# Mutating a minibinder against a solute-binding protein

Our target was a solute-binding protein family 3/N-terminal domain-containing protein from Alphaproteobacteria.

Target sequence: MMAAGAQAASKAPENIAKAGKIVFCTELAYAPWEMVNPDTQAPEGFDIDIAAALAKTMGVKSEHKNIAFDGLIPALQAGQCDAIISGLADKPERREVVDFVDYAVSGNALIVRAKDDATFKTLEDLSGRKVSVAVGSALEGELKKANETLKAAGKPEINILSLQSGTDAFQQLTAGLADVYLGSTDQAGYFNKQKPGLLKLASPQLFSLTIGVATLKKDKELHDAFEAGLKEMKDSGEYKKVLDAWGFEAMGIQ

Starting binder: RYFLVIEEEPVNEDIVRVRFRAVDEDGNELGSQTAELDAEDLEDEIDTAAWMFLQVFRQRHPGIKN

Predicted structure:
Amino acid sequence: MMAAGAQAASKAPENIAKAGKIVFCTELAYAPWEMVNPDTQAPEGFDIDIAAALAKTMGVKSEHKNIAFDGLIPALQAGQCDAIISGLADKPERREVVDFVDYAVSGNALIVRAKDDATFKTLEDLSGRKVSVAVGSALEGELKKANETLKAAGKPEINILSLQSGTDAFQQLTAGLADVYLGSTDQAGYFNKQKPGLLKLASPQLFSLTIGVATLKKDKELHDAFEAGLKEMKDSGEYKKVLDAWGFEAMGIQ
Amino acid sequence: RYFLVIEEEPVNEDIVRVRFRAVDEDGNELGSQTAELDAEDLEDEIDTAAWMFLQVFRQRHPGIKN
């Protein structure tokens, strides 16, 4: 019932309102978070819908610039986009250069081909195996930490295969070139739904990552507009609609 | 427009190297991926890997129709 002016649509910063759009940097190769529809060439995914809904709270449109994951923050700093939405984990080291508005929690696990019976409890259990991961990702960092532990213990290191996108990294698994893929359980579930019997989880959830929209620290008005916009989406039920549309009900945050 | 070309080369009794190629009407290669697949159940292995190759290829080449 609180329609009231206190909770009116979030106010776009002047430059955004004048442009009529928010340009997001996004790596469009991490289904179902973000991908390119091969028939229409349009961006689609959970992050695309969140971005569109956020932009709508400001009375503007959303647009996505396709940038490789490890280039997202440099591209934002260079002014190639207004914000990042790309399954980007909110990490302390990233907060040194950007601020976040958090909108989801991502589950992650070790994934194998369906007929592989291997299971793992920790990353150190991957000793000597070929493991694929997206370059520049928080998950790559976790593998590198595990290798420090393995090396100190005199055990074979993980052969880390760092690919330019999560989708490329996942392909190494299905191509038989990696033994294990470390990535989002949502992505794994998405592909397994489309091609049953493709893969399975080989670990419990090892990490939970908080995912946020990133802005430059100097762009406080835009940050605050996203924060207010997300609150508006939660209050109106739009946030739940987006989560439900992608089967992401469990990944929501208060 | 492109076609999917699949080339097989046995490596040993257990492994077949398979190369997936997307080629245009003039025979130019637009993309490729090599896989090492289990010789047992090879037909199913190829079907699965081909499906994934096309998912990656289409995402990298969004203007190109099959």

Every structure and binding change here was predicted by computation, and none was measured.

## Step 1: Trp51→Phe/Pro62→Arg

Under Trp51→Phe/Pro62→Arg, predicted affinity for the target fell sharply. On the binder's helix, Trp51 had rested against the target's Phe191, Gln194 and Lys195. Pro62, in a loop, had met target Val36 and Gln41, with a backbone hydrogen bond to the latter. The mutant could not be placed reliably, so this step alone could not tell us which mutation was responsible. We kept the starting design.

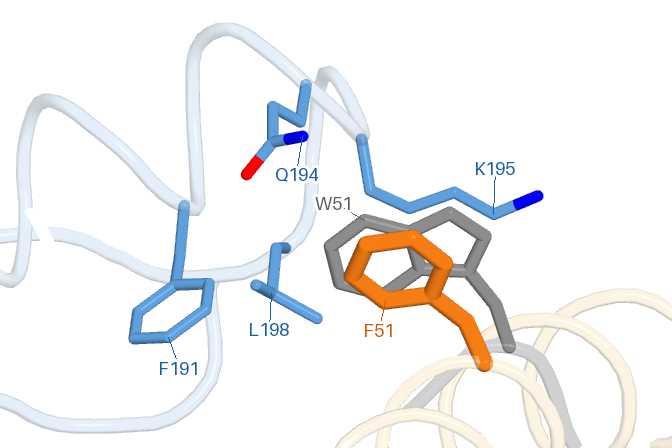
Trp51→Phe, with the old side chain in gray, the new one in orange, and target Phe191, Gln194, Lys195 and Leu198 in blue. These views use one predicted model apiece and draw its polar contacts as dashes; the text counts only contacts that most of the models share.

## Step 2: Gly63→Ile/Lys65→His

Upon Gly63→Ile/Lys65→His, the complex was predicted to form about as readily. These binder loop residues had only grazed the target, Gly63 at Gln41 and Lys65 at Asp39. Ile63 found no lasting partner, while His65 leaned on target Pro38 without evident benefit. Neither was carried forward.

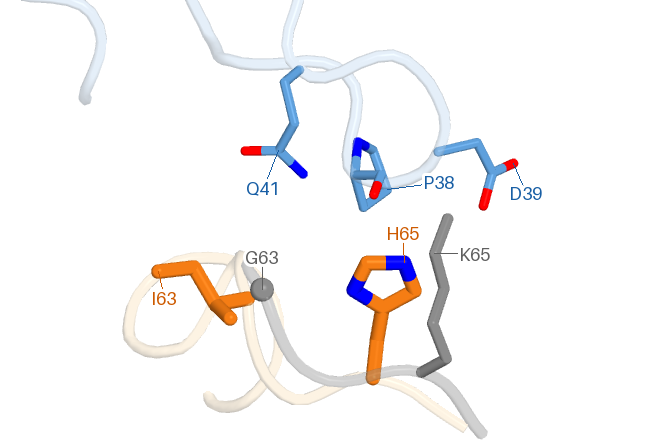
Lys65→His and Gly63→Ile, with target Pro38, Asp39 and Gln41.

## Step 3: Met52→Ile/Gln59→Phe

Next came Met52→Ile/Gln59→Phe, and this binder was predicted to bind far more weakly than the starting design. On its helix, Met52 had nestled among target Phe170, Gln171, Thr174 and Phe191, whereas Gln59 had only skimmed the surface. No dependable complex emerged. Branched isoleucine may have fitted less well than flexible methionine, or the new ring may have lacked room. Both were dropped.

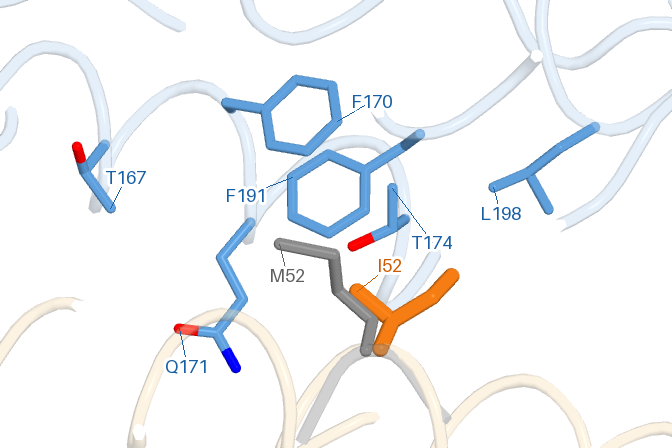
Met52→Ile, with target residues including Phe170, Gln171, Thr174 and Phe191.

## Step 4: Glu45→Asn/Pro62→Lys

Under Glu45→Asn/Pro62→Lys, computed affinity went down. Neutral asparagine could not keep the helix's salt bridge to target Lys115, and the binder's Asp38 lost its bridge to that lysine too. Lys62 held none of the proline's contacts. Binder Leu37 did settle against target Ala175, but apparently that was too little compensation, and the starting design stayed.

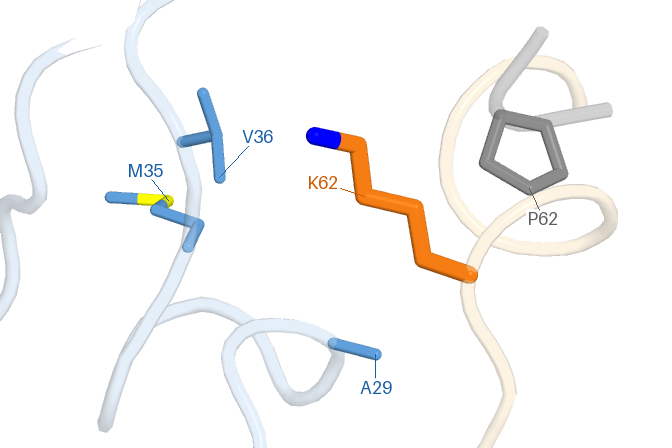
Pro62→Lys, with the old binder laid onto the new pose, beside target Ala29, Met35 and Val36.

## Step 5: Glu45→Gln/Val56→Lys

Upon Glu45→Gln/Val56→Lys, the modelled complex formed much less readily. Glutamine removed the charge that had paired with target Lys115, and lysine put a long, charged chain where the helix's compact Val56 had touched target Gln171. Either could have been costly, but there was no trustworthy structure to inspect. We left both behind.

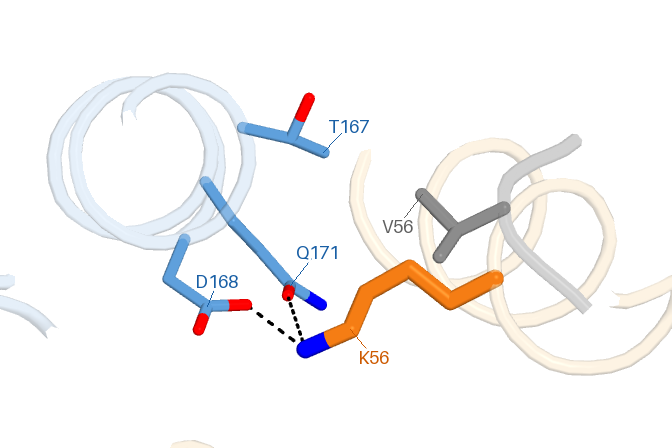
Val56→Lys, with target Thr167, Asp168 and Gln171.

## Step 6: Leu37→Ile/Arg60→Tyr

With Leu37→Ile/Arg60→Tyr, the binder was expected to bind far more weakly than the best design so far. Leu37, on a strand, had only brushed target Thr174 and Ala175, but Arg60, on the helix, had formed a salt bridge with target Asp168. Losing that charge pair was a plausible cause, though the mutant's position was uncertain and neither mutation was tried alone. Neither was kept.

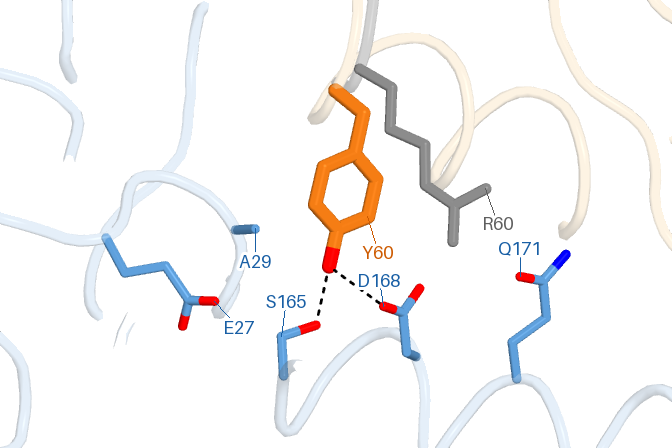
Arg60→Tyr, with target residues including Ser165, Asp168 and Gln171.

## Step 7: Ala35→Ser/Phe53→Ile

Under Ala35→Ser/Phe53→Ile, predicted affinity dropped steeply. The strand residue Ala35 had sat against target Ala175, a small nonpolar contact that a hydroxyl might disturb. Phe53, on the helix, had scarcely reached target Gln171, so any role it played may have been in the binder's own fold. No credible pose emerged to settle the matter, and the pair was discarded.

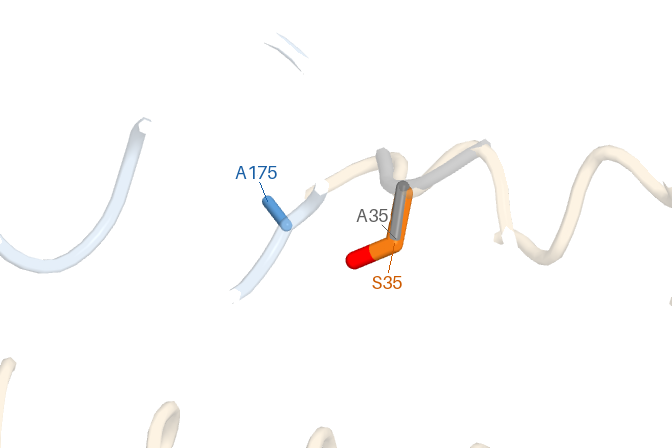
Ala35→Ser, with the variant laid onto the earlier design's pose, beside target Ala175.

## Step 8: Ile15→Thr/Gln33→Leu

Upon Ile15→Thr/Gln33→Leu, the complex was predicted to form more readily, and this became the best design so far. Both positions lay on binder strands, but position 15 had no lasting target contact before or after. Leu33 kept the glutamine's contact with target Gln171 and also reached Ala175. Added nonpolar packing was a reasonable explanation, although we could not exclude an indirect contribution from Thr15.

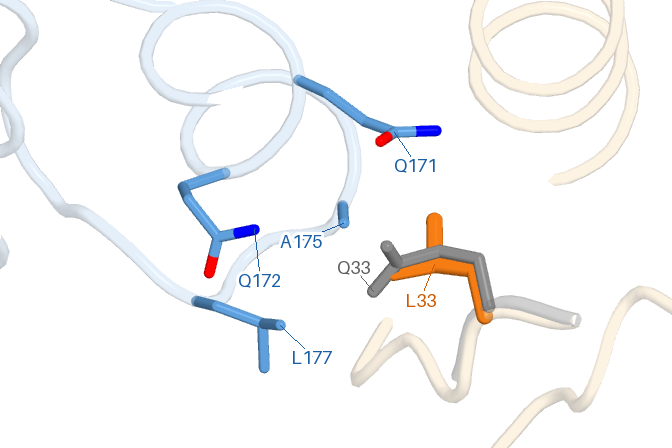
Gln33→Leu, with target Gln171, Gln172, Ala175 and Leu177.

## Step 9: Glu36→Tyr/Pro62→Arg

Next came Glu36→Tyr/Pro62→Arg, predicted to bind far more weakly than the step 8 design. On the binder's strand, Glu36 had shared a backbone hydrogen bond with target Ala175 and lain against Leu177. Pro62 by now only grazed target Val36 and Gln41. The mutant had no reliable placement and was dropped. Since tyrosine could in principle keep a backbone bond, suspicion fell on Arg62, shared with step 1.

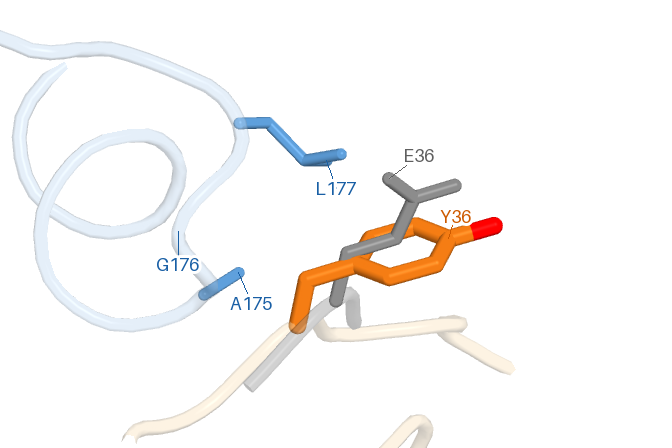
Glu36→Tyr, with target Ala175, Gly176 and Leu177.

## Step 10: Thr48→Asp/Gln55→Tyr

Under Thr48→Asp/Gln55→Tyr, computed affinity went up, and both helix mutations joined the best design so far. Asp48 preserved the threonine's contact with target Leu198 and added a salt bridge to Lys195. Where Gln55 had lacked a stable partner, Tyr55 lay against the target's aromatic Tyr190 and Phe191. Binder Trp51 also gained contact with target Leu198. Charge pairing, aromatic packing or both could have supplied the gain.

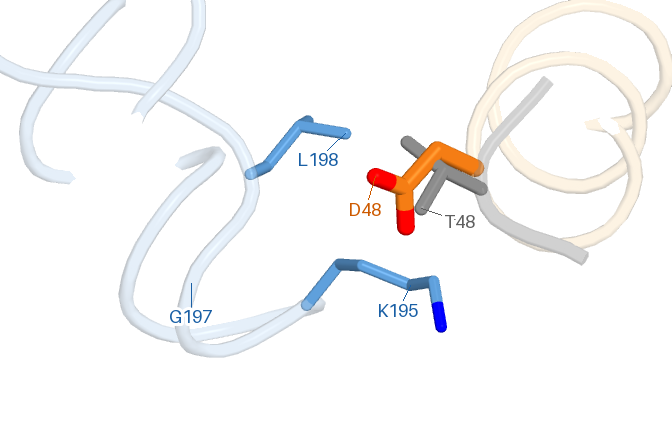
Thr48→Asp, with target Lys195, Gly197 and Leu198.

## Step 11: Glu45→Asp/Tyr55→Met

Upon Glu45→Asp/Tyr55→Met, the modelled complex formed about as readily. The shorter acid still reached target Lys115, suggesting, alongside steps 4 and 5, that charge mattered more than length. Met55 retained target Phe191 but not Tyr190, while binder Gly63 gained a backbone hydrogen bond with target Pro38. We stayed with the step 10 design.

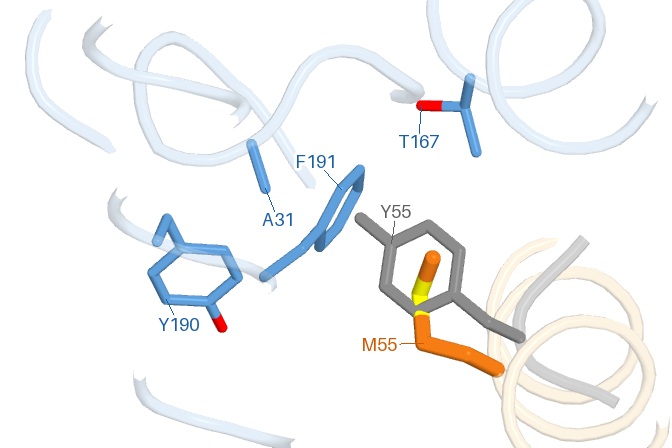
Tyr55→Met, with target Ala31, Thr167, Tyr190 and Phe191.

## Step 12: Leu33→Gln/Asp48→Tyr

With Leu33→Gln/Asp48→Tyr, the binder was expected to bind about as strongly as the best design so far. The restored Gln33 touched both target Gln171 and Ala175 and hydrogen-bonded to Gln171. Tyr48 gave up the salt bridge but lay along target Lys195, Gly197 and Leu198, with a hydrogen bond to the Gly197 backbone. These interactions may have balanced what was lost. The pair was not adopted.

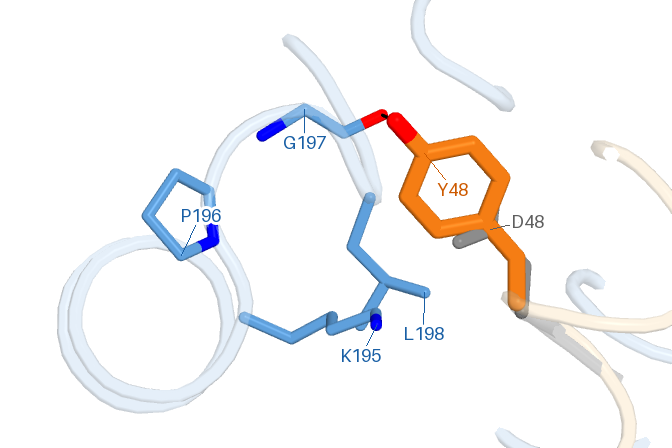
Asp48→Tyr, with target Lys195, Pro196, Gly197 and Leu198.

## Step 13: Trp51→Phe/Lys65→Arg

Under Trp51→Phe/Lys65→Arg, predicted affinity held roughly steady, and the step 10 design remained. Phe51 kept target Gln194, Lys195 and Leu198 but lost Phe191, and binder Met52 exchanged target Gln171 for Leu198. Arg65 lost the lysine's salt bridge to target Asp39, apparently at little cost. Think back to step 1: tolerance of Phe51 here pointed further toward Arg62, although the surrounding design had changed.

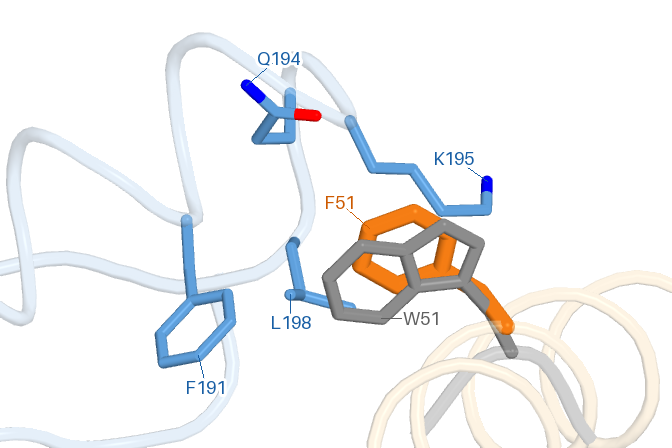
Trp51→Phe, with target Phe191, Gln194, Lys195 and Leu198.

## Step 14: Glu43→Asp/Met52→Ile

Upon Glu43→Asp/Met52→Ile, the complex was predicted to form less readily. Neither acid at helix position 43 engaged the target consistently. Ile52 retained target Phe170, Gln171 and Thr174 but traded Phe191 for Leu198, which binder Trp51 then no longer touched. Together with step 3, this suggested that methionine suited the site better, though isoleucine was never tried alone. Both mutations were dropped.

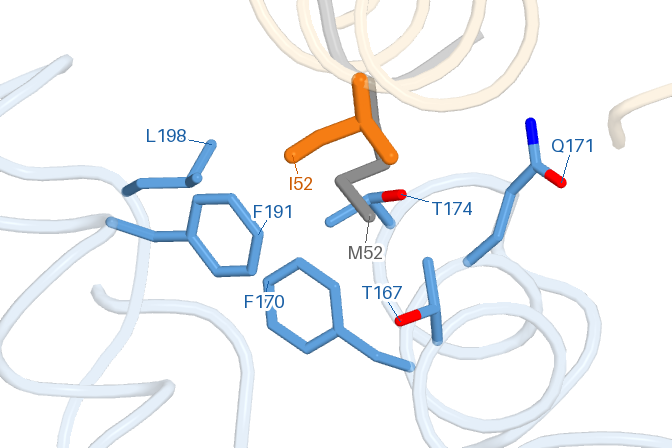
Met52→Ile, with target residues including Phe170, Thr174, Phe191 and Leu198.

## Step 15: Glu36→Tyr/Val56→Ile

Next came Glu36→Tyr/Val56→Ile, computed to bind about as strongly as the best design so far. Tyr36 preserved the backbone bond to target Ala175 and the contact with Leu177, as we might expect where the main chain does the work. The larger Ile56 touched target Thr167 as well as Gln171, without a net gain. We kept neither.

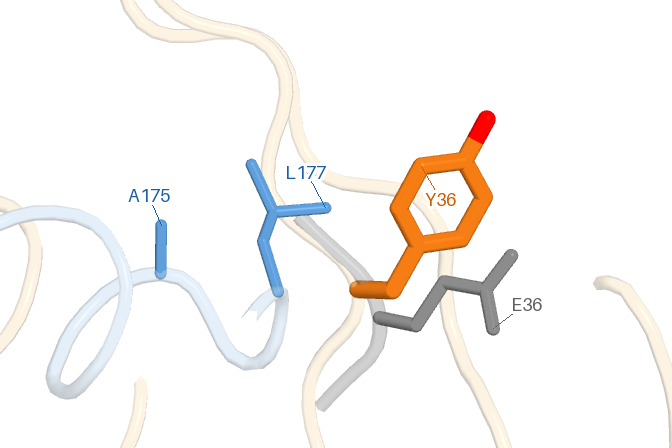
Glu36→Tyr, with target Ala175 and Leu177.

## Step 16: Trp51→Glu/Tyr55→Phe

Under Trp51→Glu/Tyr55→Phe, predicted affinity fell sharply. The two original rings had covered target Tyr190, Phe191, Gln194, Lys195 and Leu198, and the mutant found no convincing position. Phenylalanine removed only a hydroxyl at a site that had accepted methionine, so the likelier cause was replacing tryptophan's broad ring with a small, charged side chain. The pair was discarded.

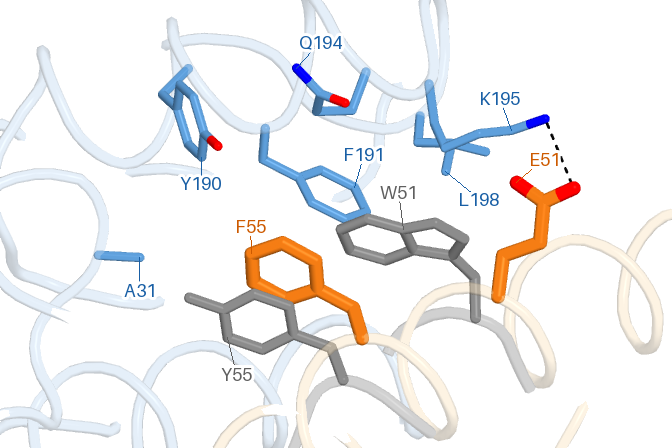
Tyr55→Phe and Trp51→Glu, with target residues including Tyr190, Phe191, Gln194 and Lys195.

## Step 17: Trp51→Asn/Gly63→Trp

Upon Trp51→Asn/Gly63→Trp, the modelled complex formed far less readily. Its structure was uncertain, but small, polar asparagine probably could not replace the ring against target Phe191, Gln194, Lys195 and Leu198. Gly63 had only brushed target Pro38 and had earlier tolerated isoleucine, although bulky tryptophan might also have hurt. Neither mutation went forward.

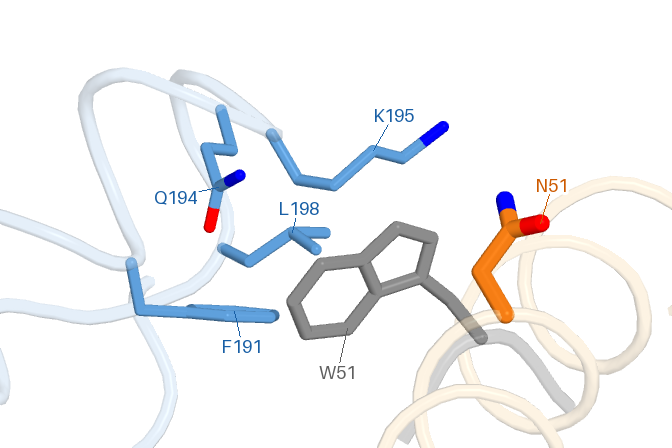
Trp51→Asn, with target Phe191, Gln194, Lys195 and Leu198.

## Step 18: Glu36→Tyr/Trp51→Phe

With Glu36→Tyr/Trp51→Phe, the binder was predicted to bind about as strongly as the best design so far, which stayed in place. Tyr36 retained target Ala175 and Leu177. Phe51 again lost only target Phe191, binder Met52 again exchanged target Gln171 for Leu198, and binder Gly63 gained a backbone bond with target Pro38. Both earlier companions of Pro62→Arg were thus tolerated together, strengthening the inference against it, though the proline's light contacts did not explain so large a loss.

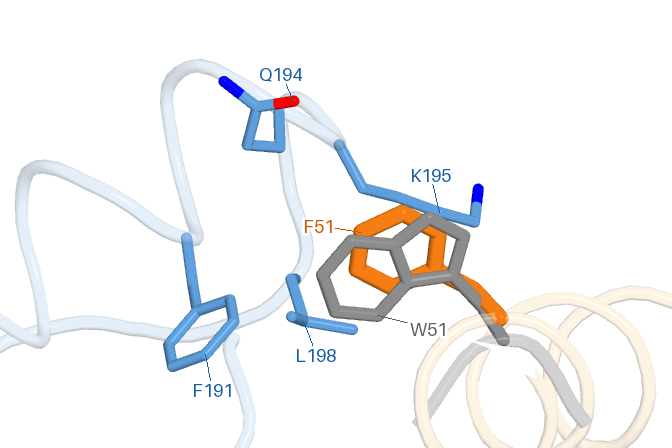
Trp51→Phe, beside target Phe191, Gln194, Lys195 and Leu198.

## What the predictions favored

The best design overall came from step 10 and carried Ile15→Thr/Gln33→Leu/Thr48→Asp/Gln55→Tyr. It was predicted to bind far better than the start, with a confidently modelled interface.

Final binder: RYFLVIEEEPVNEDTVRVRFRAVDEDGNELGSLTAELDAEDLEDEIDDAAWMFLYVFRQRHPGIKN

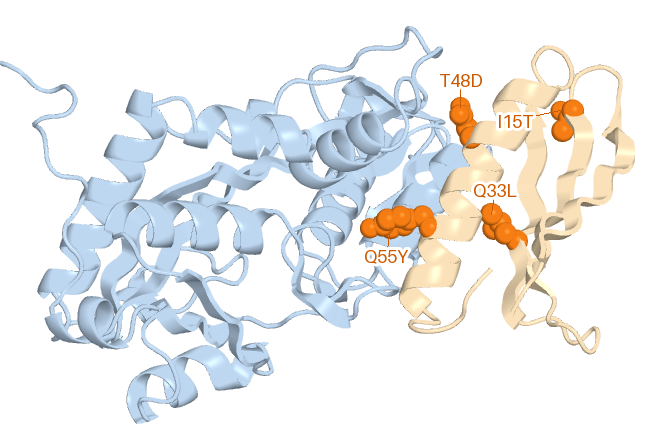
The whole final complex, with the target in pale blue, the binder in pale orange and the side chains that differ from the start as orange spheres.

So what did this target want? The predictions favored a binder helix with broad, largely nonpolar side chains around target Phe191: an aromatic ring at position 51, flexible methionine at 52, and tyrosine or methionine at 55. Valine or isoleucine at binder position 56 suited target Gln171. Alongside ran a binder strand that met target Ala175 through Leu33, small Ala35, Leu37 and the backbone of residue 36, whose side chain could be glutamate or tyrosine.

Around that center, the predictions favored complementary charges: an acid at binder position 45, joined by Asp41, for target Lys115; binder Asp47 and Asp48 for target Lys195; and binder Arg60 for target Asp168. A binder carrying Tyr48 together with Gln33 did about as well.

The warnings were inferences from paired mutations. With that caution, the predictions favored avoiding a small polar residue at binder position 51, isoleucine at 52, loss of charge at 45 or 60, and arginine in place of Pro62, with serine at 35, isoleucine at 53 and lysine at 56 or 62 also suspect.